Researcher: The target is the antitoxin Xre from Photorhabdus laumondii subsp. laumondii.

Target sequence: MRVFTPSHKVQSNPLWRTVGFPSSSGPHLNAILNEGLPVTIVDKIQNWSTFGKGDILRIAGIQIRSYSRRCSGKGKFTADESQRIARFVRVMDHAVDLFNGDKDKAAQWMKRPIRGLGYVTPESMLDTESGALDVMNLIGRIEHGIVS

Starting minibinder: SNKYSEKAEKAAAKILVILIMRRFRRRAGRPVTPQEEKQQKKQAKQVARDLLGVDVDDDDFDEDDFDFDFDELDDIDVLDPDALFELGKQQAGQ

In silico complex, binder last:
């Protein structure tokens, strides 16, 4: 059982599947991320969520100028950028799962200042590995605090 | 601008704690001990901080302090911050 992902809930991973990631992790996912995600994945995330392109790029550490250049050339993101995008998608799916599939409630919560994070929003922490882990642990605490 | 007053937000957090405690007691299927009550209430206050961003600073409240029949709130989604804040707003008289 993963520490910050309750396994007893029915979870569809809706954003994960919408952007076309494989249903299981491992060598296949690693190969996709190492090759680099297509720049069109940003449009898929934007269309699914209430996040603007600027927010998605900031969270993934992608400069707007670099993104624009890659869009013109049908480019791909680097492996590191692709990993950060996958991390963001994973956190969003866990937040949506916390709210029983309601992505509007999840997005609103992601923008709410939280004392357990030092009065910053969960969204603002997603641009670092440490911050993303803190948000995942926060989600797990909420789930266990209500179920326990 | 701030949609809810501090009084409304504090009320919402306490309502959430009460609803969590009611669910805990029902799931136990037996009388809970004072130690179990205290421990679960500590966890419920943490959920209020994590979900709503609101501190519950005290333990001296219960269902009788609120203008609601909590038996009638059994269909409230405790994972709905806006619904909880609206109840807090009603309690605060806003």

Modeller: Every structure and effect described here is a computed prediction, not a measurement.

Researcher: In the first trial, is binding gained or reduced with the binder swaps Asp50 to Ala, Asp55 to Gln, Val78 to Trp and Leu79 to Ile?

Modeller: Greatly reduced, the prediction says. Asp50 had a salt bridge to target Arg141, Asp55 grazed target Arg115, and Val78 and Leu79 both lay against target Ile146. The variant cannot be placed reliably, and no single swap can be blamed.

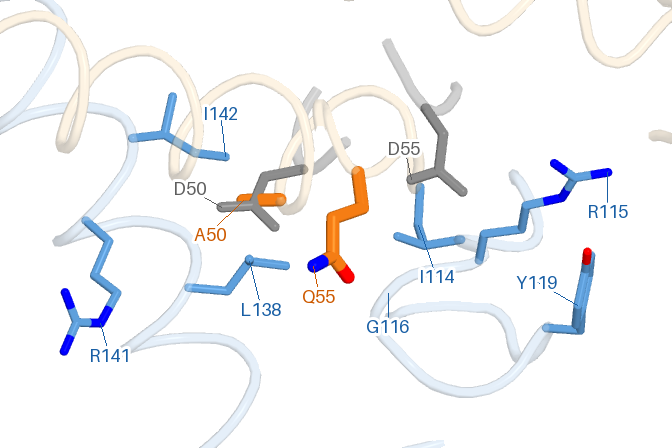
Binder Asp50 to Ala and Asp55 to Gln near target Arg115 and Arg141, with old side chains gray, new ones orange and target residues blue. In every panel, a dashed line is a polar contact in that particular model; the text counts only contacts that most of the models share.

Researcher: What is the expected outcome of Asp50 to Asn, relative to the running best?

Modeller: Likely comparable, so the starting design stays. In the binder's second helix, the similarly shaped Asn still rests on target Leu138 and Ile142. It gives up the salt bridge to Arg141, which seems dispensable here.

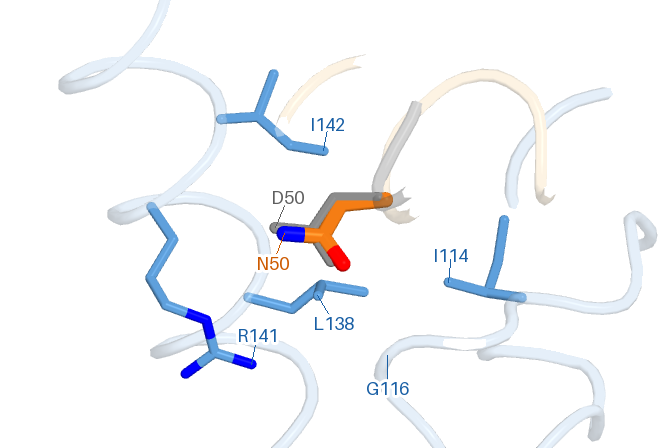
Binder Asp50 to Asn, with target Leu138, Arg141 and Ile142.

Researcher: Would you estimate that Ala11 to Phe, Lys38 to Arg, Gln46 to Phe and Asp50 to Asn together strengthen, weaken or preserve binding?

Modeller: They strengthen it slightly, by this estimate, and all four enter the running best. In the second helix, Gln46 only brushed target Arg141, whereas Phe covers Leu138, Arg141 and Ile142. Asn50 trades its salt bridge for contact with target Ile114 and a hydrogen bond to the Gly116 backbone. Binder positions 11 and 38 make no lasting contact before or after. This trial alone cannot assign credit.

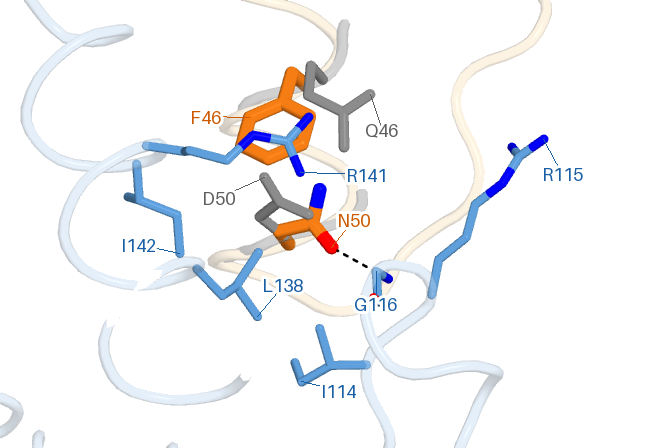
Binder Asp50 to Asn and Gln46 to Phe, with target Ile114, Gly116, Leu138, Arg141 and Ile142.

Researcher: Is Gln43 to Asn something I'd regret ordering, binding-wise?

Modeller: Not really; predicted binding is about unchanged, and the swap isn't kept. This second-helix Gln skimmed target His144 and Gly145. The shorter Asn settles against Gly145, with no apparent net benefit.

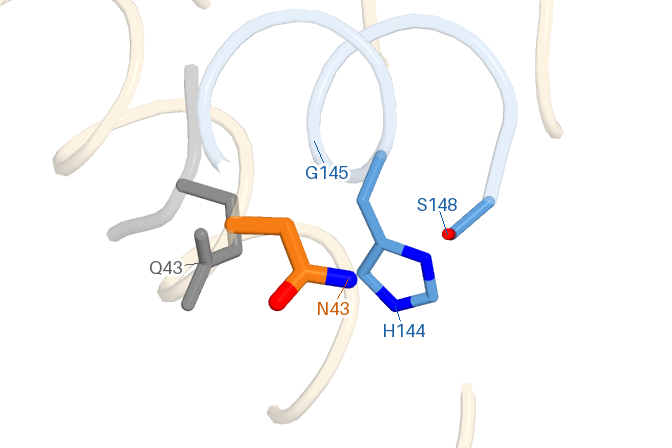
Binder Gln43 to Asn, with target His144, Gly145 and Ser148.

Researcher: Is binding gained or reduced by taking Phe46 back to Gln?

Modeller: Reduced, as modelled, so Phe stays. Gln makes no steady contact where the ring covered target Leu138, Arg141 and Ile142. This isolates one of the four earlier swaps, and suggests that the largely hydrophobic patch favors a broad nonpolar partner.

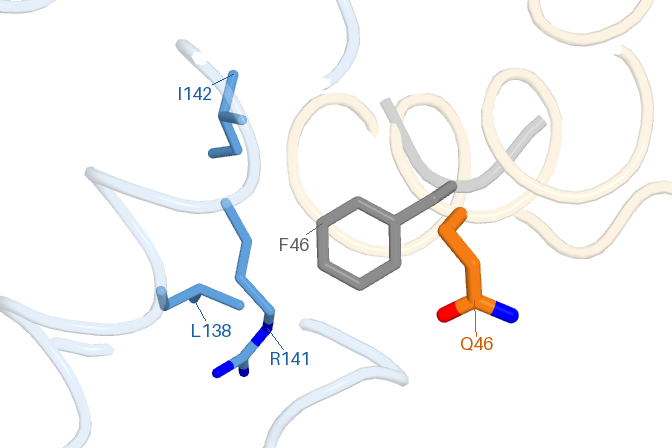
Binder Phe46 to Gln, with target Leu138, Arg141 and Ile142.

Researcher: Give me the expected outcome of combining Gln40 to Ile, Phe46 to Glu, Arg49 to Lys and Asp80 to Asn.

Modeller: Binding is likely impaired, and none is kept. Ile40 cannot make Gln's hydrogen bond to the target's Gly145 backbone, and Glu46 loses the ring's packing. Lys49 lies against target Arg115 as Arg did, while Asn80 still touches target Lys105 but without a salt bridge. Losing Phe46 plausibly contributes, though the effects aren't separated.

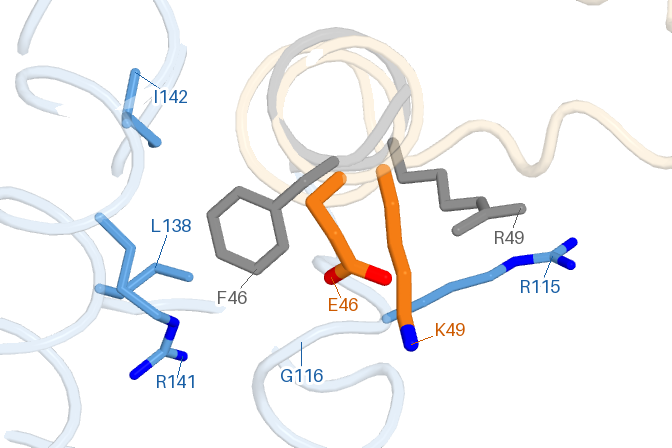
Binder Arg49 to Lys and Phe46 to Glu, with target Arg115, Leu138, Arg141 and Ile142.

Researcher: What's your best estimate for Asp77 to Ile: does it strengthen, weaken or preserve binding?

Modeller: Preserves it, by this estimate, and the running best stands. This loop Asp formed a salt bridge with target Lys105, while Ile finds no steady partner. Exposed salt bridges often add little because water competes for both charges, which may apply here.

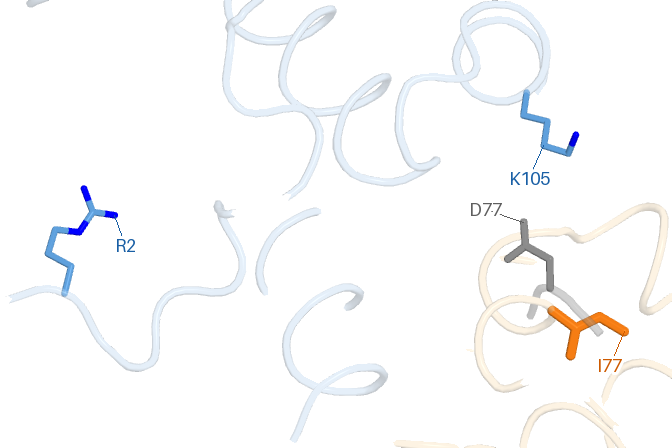
Binder Asp77 to Ile, with target Arg2 and Lys105.

Researcher: Would I regret ordering Phe85 to Trp?

Modeller: Perhaps a little; predicted binding is slightly worse, so Phe stays. From the binder's fourth helix, either ring only just reaches target Arg112. The contacts don't explain the dip.

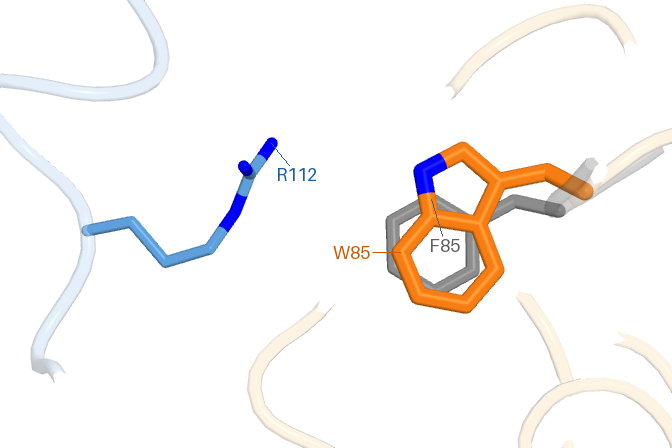
Binder Phe85 to Trp, with target Arg112.

Researcher: Is binding gained or reduced with Asp55 to Phe?

Modeller: Neither; it's computed to be about the same, and Phe isn't adopted. This loop Asp had a salt bridge to target Arg115 and a hydrogen bond to Tyr119. Phe instead leans on Arg115. Aromatic rings can pair well with arginine, which may offset the loss.

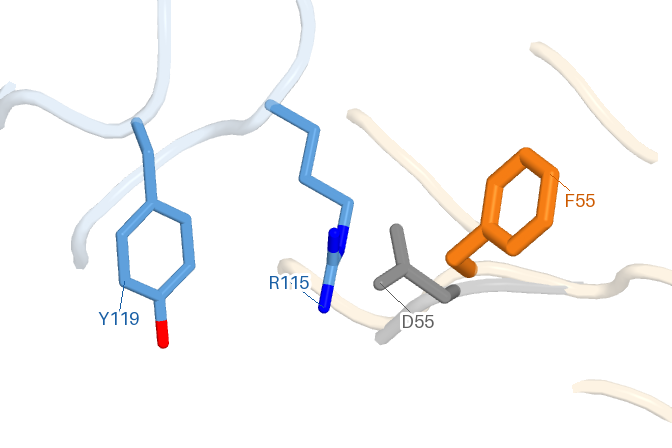
Binder Asp55 to Phe, with target Arg115 and Tyr119.

Researcher: How is Leu52 to Glu expected to compare with the running best?

Modeller: Binding is likely impaired, so Leu stays. This second-helix residue hydrogen-bonded to target Arg112 through its backbone, and with Glu the binder has no dependable placement. Glu offers the same backbone, so that contact doesn't explain it; the charge might disturb the binder's own packing.

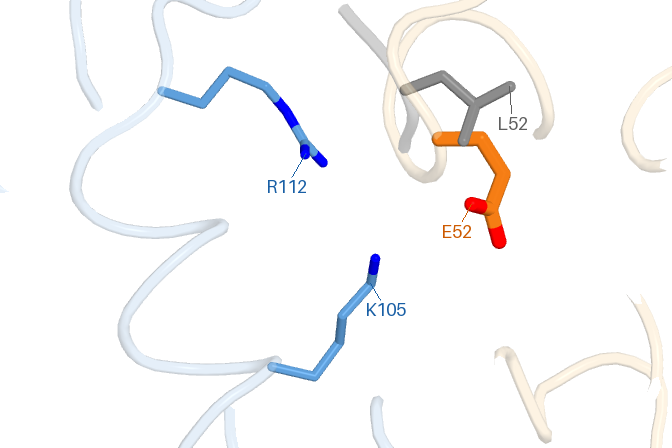
Binder Leu52 to Glu, with target Lys105 and Arg112.

Researcher: Do you estimate that Asp55 to Glu strengthens, weakens or preserves binding?

Modeller: Strengthens, by this estimate, and Glu55 joins the running best. It retains the salt bridge to target Arg115 and the hydrogen bond to Tyr119. No new contact accounts for the gain, though the extra carbon may let the acid reach its partners more comfortably.

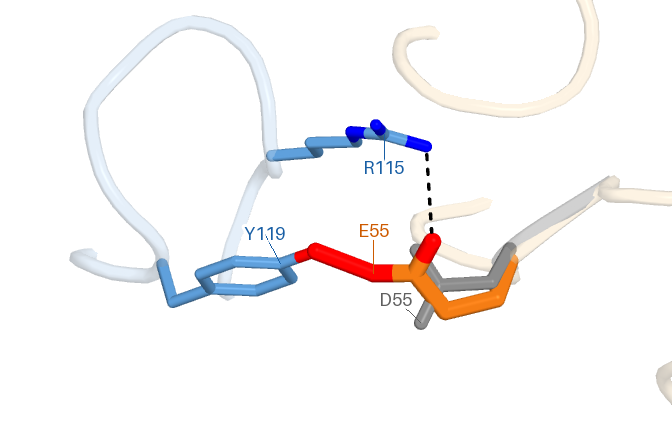
Binder Asp55 to Glu, with target Arg115 and Tyr119.

Researcher: Is Leu79 to Gln an order I'd regret?

Modeller: No, it improves predicted binding and is carried forward. This loop Leu sat against target Leu98, Phe99 and Ile146. Gln still touches Ile146 and adds a hydrogen bond to the Leu98 backbone, while binder Leu51 picks up target Leu98 and Ile142. An amide may suit this spot because it can satisfy a backbone group beside the hydrophobic surface.

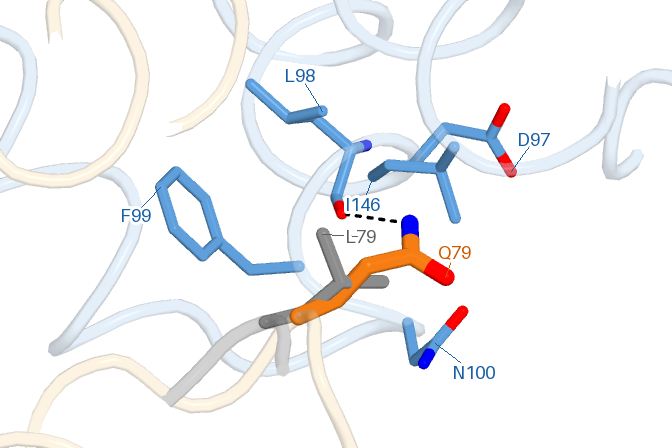
Binder Leu79 to Gln, with target Leu98, Phe99, Asn100 and Ile146.

Researcher: Is binding gained or reduced with Val47 to Gln?

Modeller: Sharply reduced in the prediction, so Val stays. From the second helix, Val nestled against target Ile142, Gly145 and Ile146; with Gln, no convincing arrangement emerges. The glycine lets the helices approach closely, probably leaving little room for a longer, polar side chain.

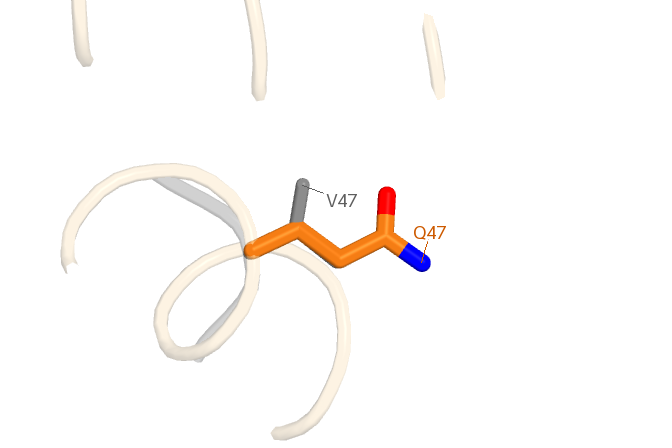
Binder Val47 to Gln, with the old binder laid onto the new pose and no target residue near enough to draw.

Researcher: What outcome do you expect from returning Asn50 to Asp?

Modeller: Binding is likely impaired, and Asn stays. Asp keeps target Ile114 and Ile142 and even adds hydrogen bonds, but leaves Leu138, while binder Phe46 loses target Leu138 and Arg141. Asp and Asn were comparable before Phe46 arrived, so the preference may depend on that neighboring ring.

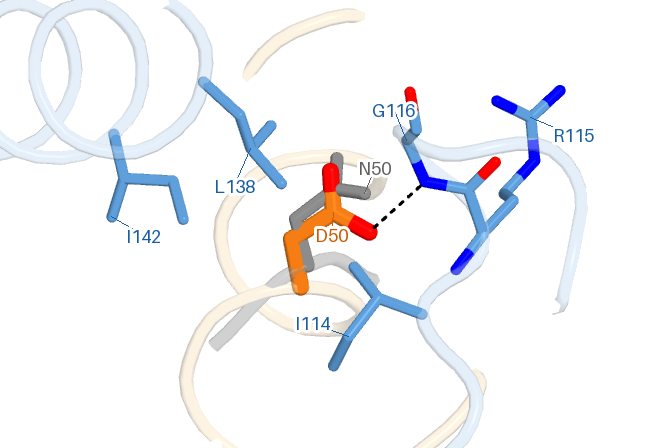
Binder Asn50 to Asp, with target Ile114, Arg115, Gly116, Leu138 and Ile142.

Researcher: By your best estimate, does Phe24 to Tyr strengthen, weaken or preserve binding?

Modeller: Strengthens, as computed, and Tyr24 enters the running best. In the first helix, Phe only grazed target Ser148. Tyr lies against Gly145 and Ser148 and hydrogen-bonds to the Gly145 backbone. The added hydroxyl probably anchors the ring.

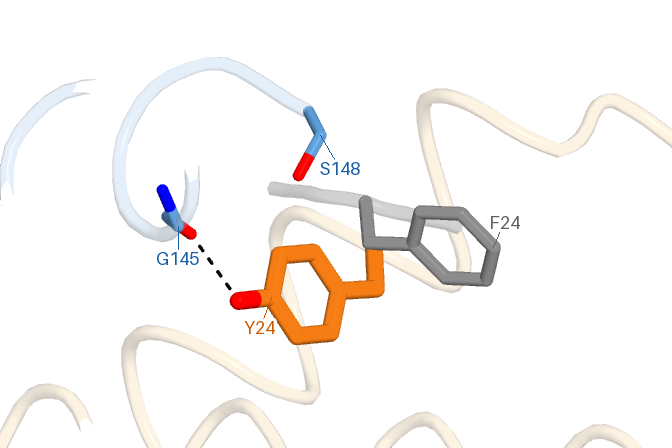
Binder Phe24 to Tyr, with target Gly145 and Ser148.

Researcher: Would I regret changing Gln79 back to Leu?

Modeller: Probably; predicted binding gets far worse, so Gln stays. By now it hydrogen-bonds to both target Asn100 and the Leu98 backbone. Leu touches target Phe4 and Ile146 but makes neither bond, and binder Tyr24 loses its hold on target Gly145. That wider disruption may explain the size of the drop.

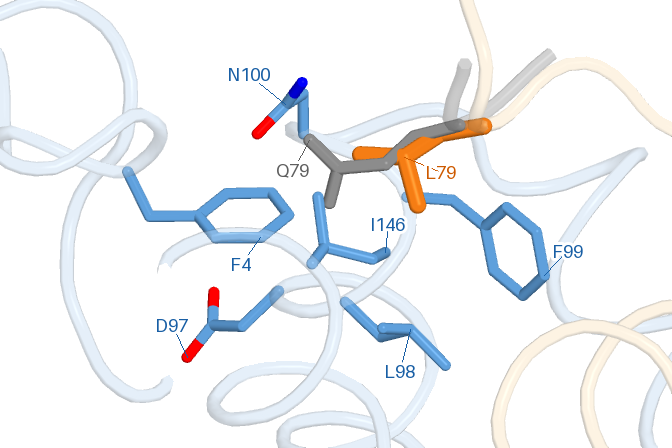
Binder Gln79 to Leu, with target Phe4, Leu98, Asn100 and Ile146.

Researcher: Which design is best overall?

Modeller: The one carrying Ala11 to Phe, Phe24 to Tyr, Lys38 to Arg, Gln46 to Phe, Asp50 to Asn, Asp55 to Glu and Leu79 to Gln. It is predicted to bind far better than the start, with a confidently modelled interface.

Its sequence: SNKYSEKAEKFAAKILVILIMRRYRRRAGRPVTPQEERQQKKQAKFVARNLLGVEVDDDDFDEDDFDFDFDELDDIDVQDPDALFELGKQQAGQ

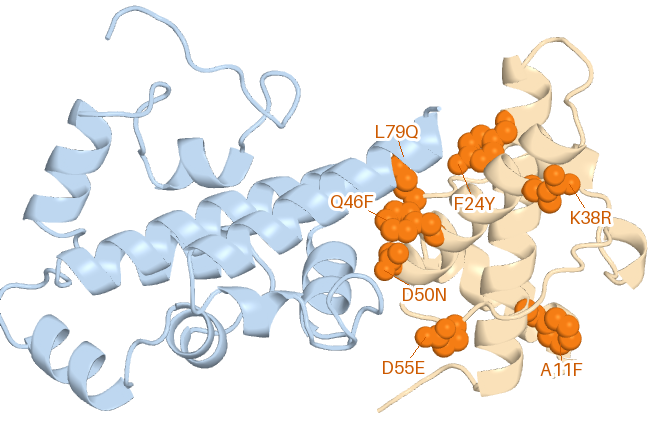
The final complex, with the target pale blue, the binder pale orange and side chains that differ from the start as orange spheres.

Researcher: What does this target want from a binder?

Modeller: The predictions favor a nonpolar center on the binder's second helix: an aromatic Phe46 over target Leu138, Arg141 and Ile142, and a compact Val47 against target Gly145 and Ile146, with a neutral Asn50 alongside.

Around it, they favor well-placed polar groups: Tyr24 for the target's Gly145 backbone, Gln79 for its Leu98 backbone and Asn100, and Glu55 for its Arg115 and Tyr119. Binder positions 43 and 77 tolerate the swaps tried.

They disfavor polar replacements for Phe46 or Val47, Glu at 52, Asp at 50 in the improved interface, Leu at 79 and, mildly, Trp at 85.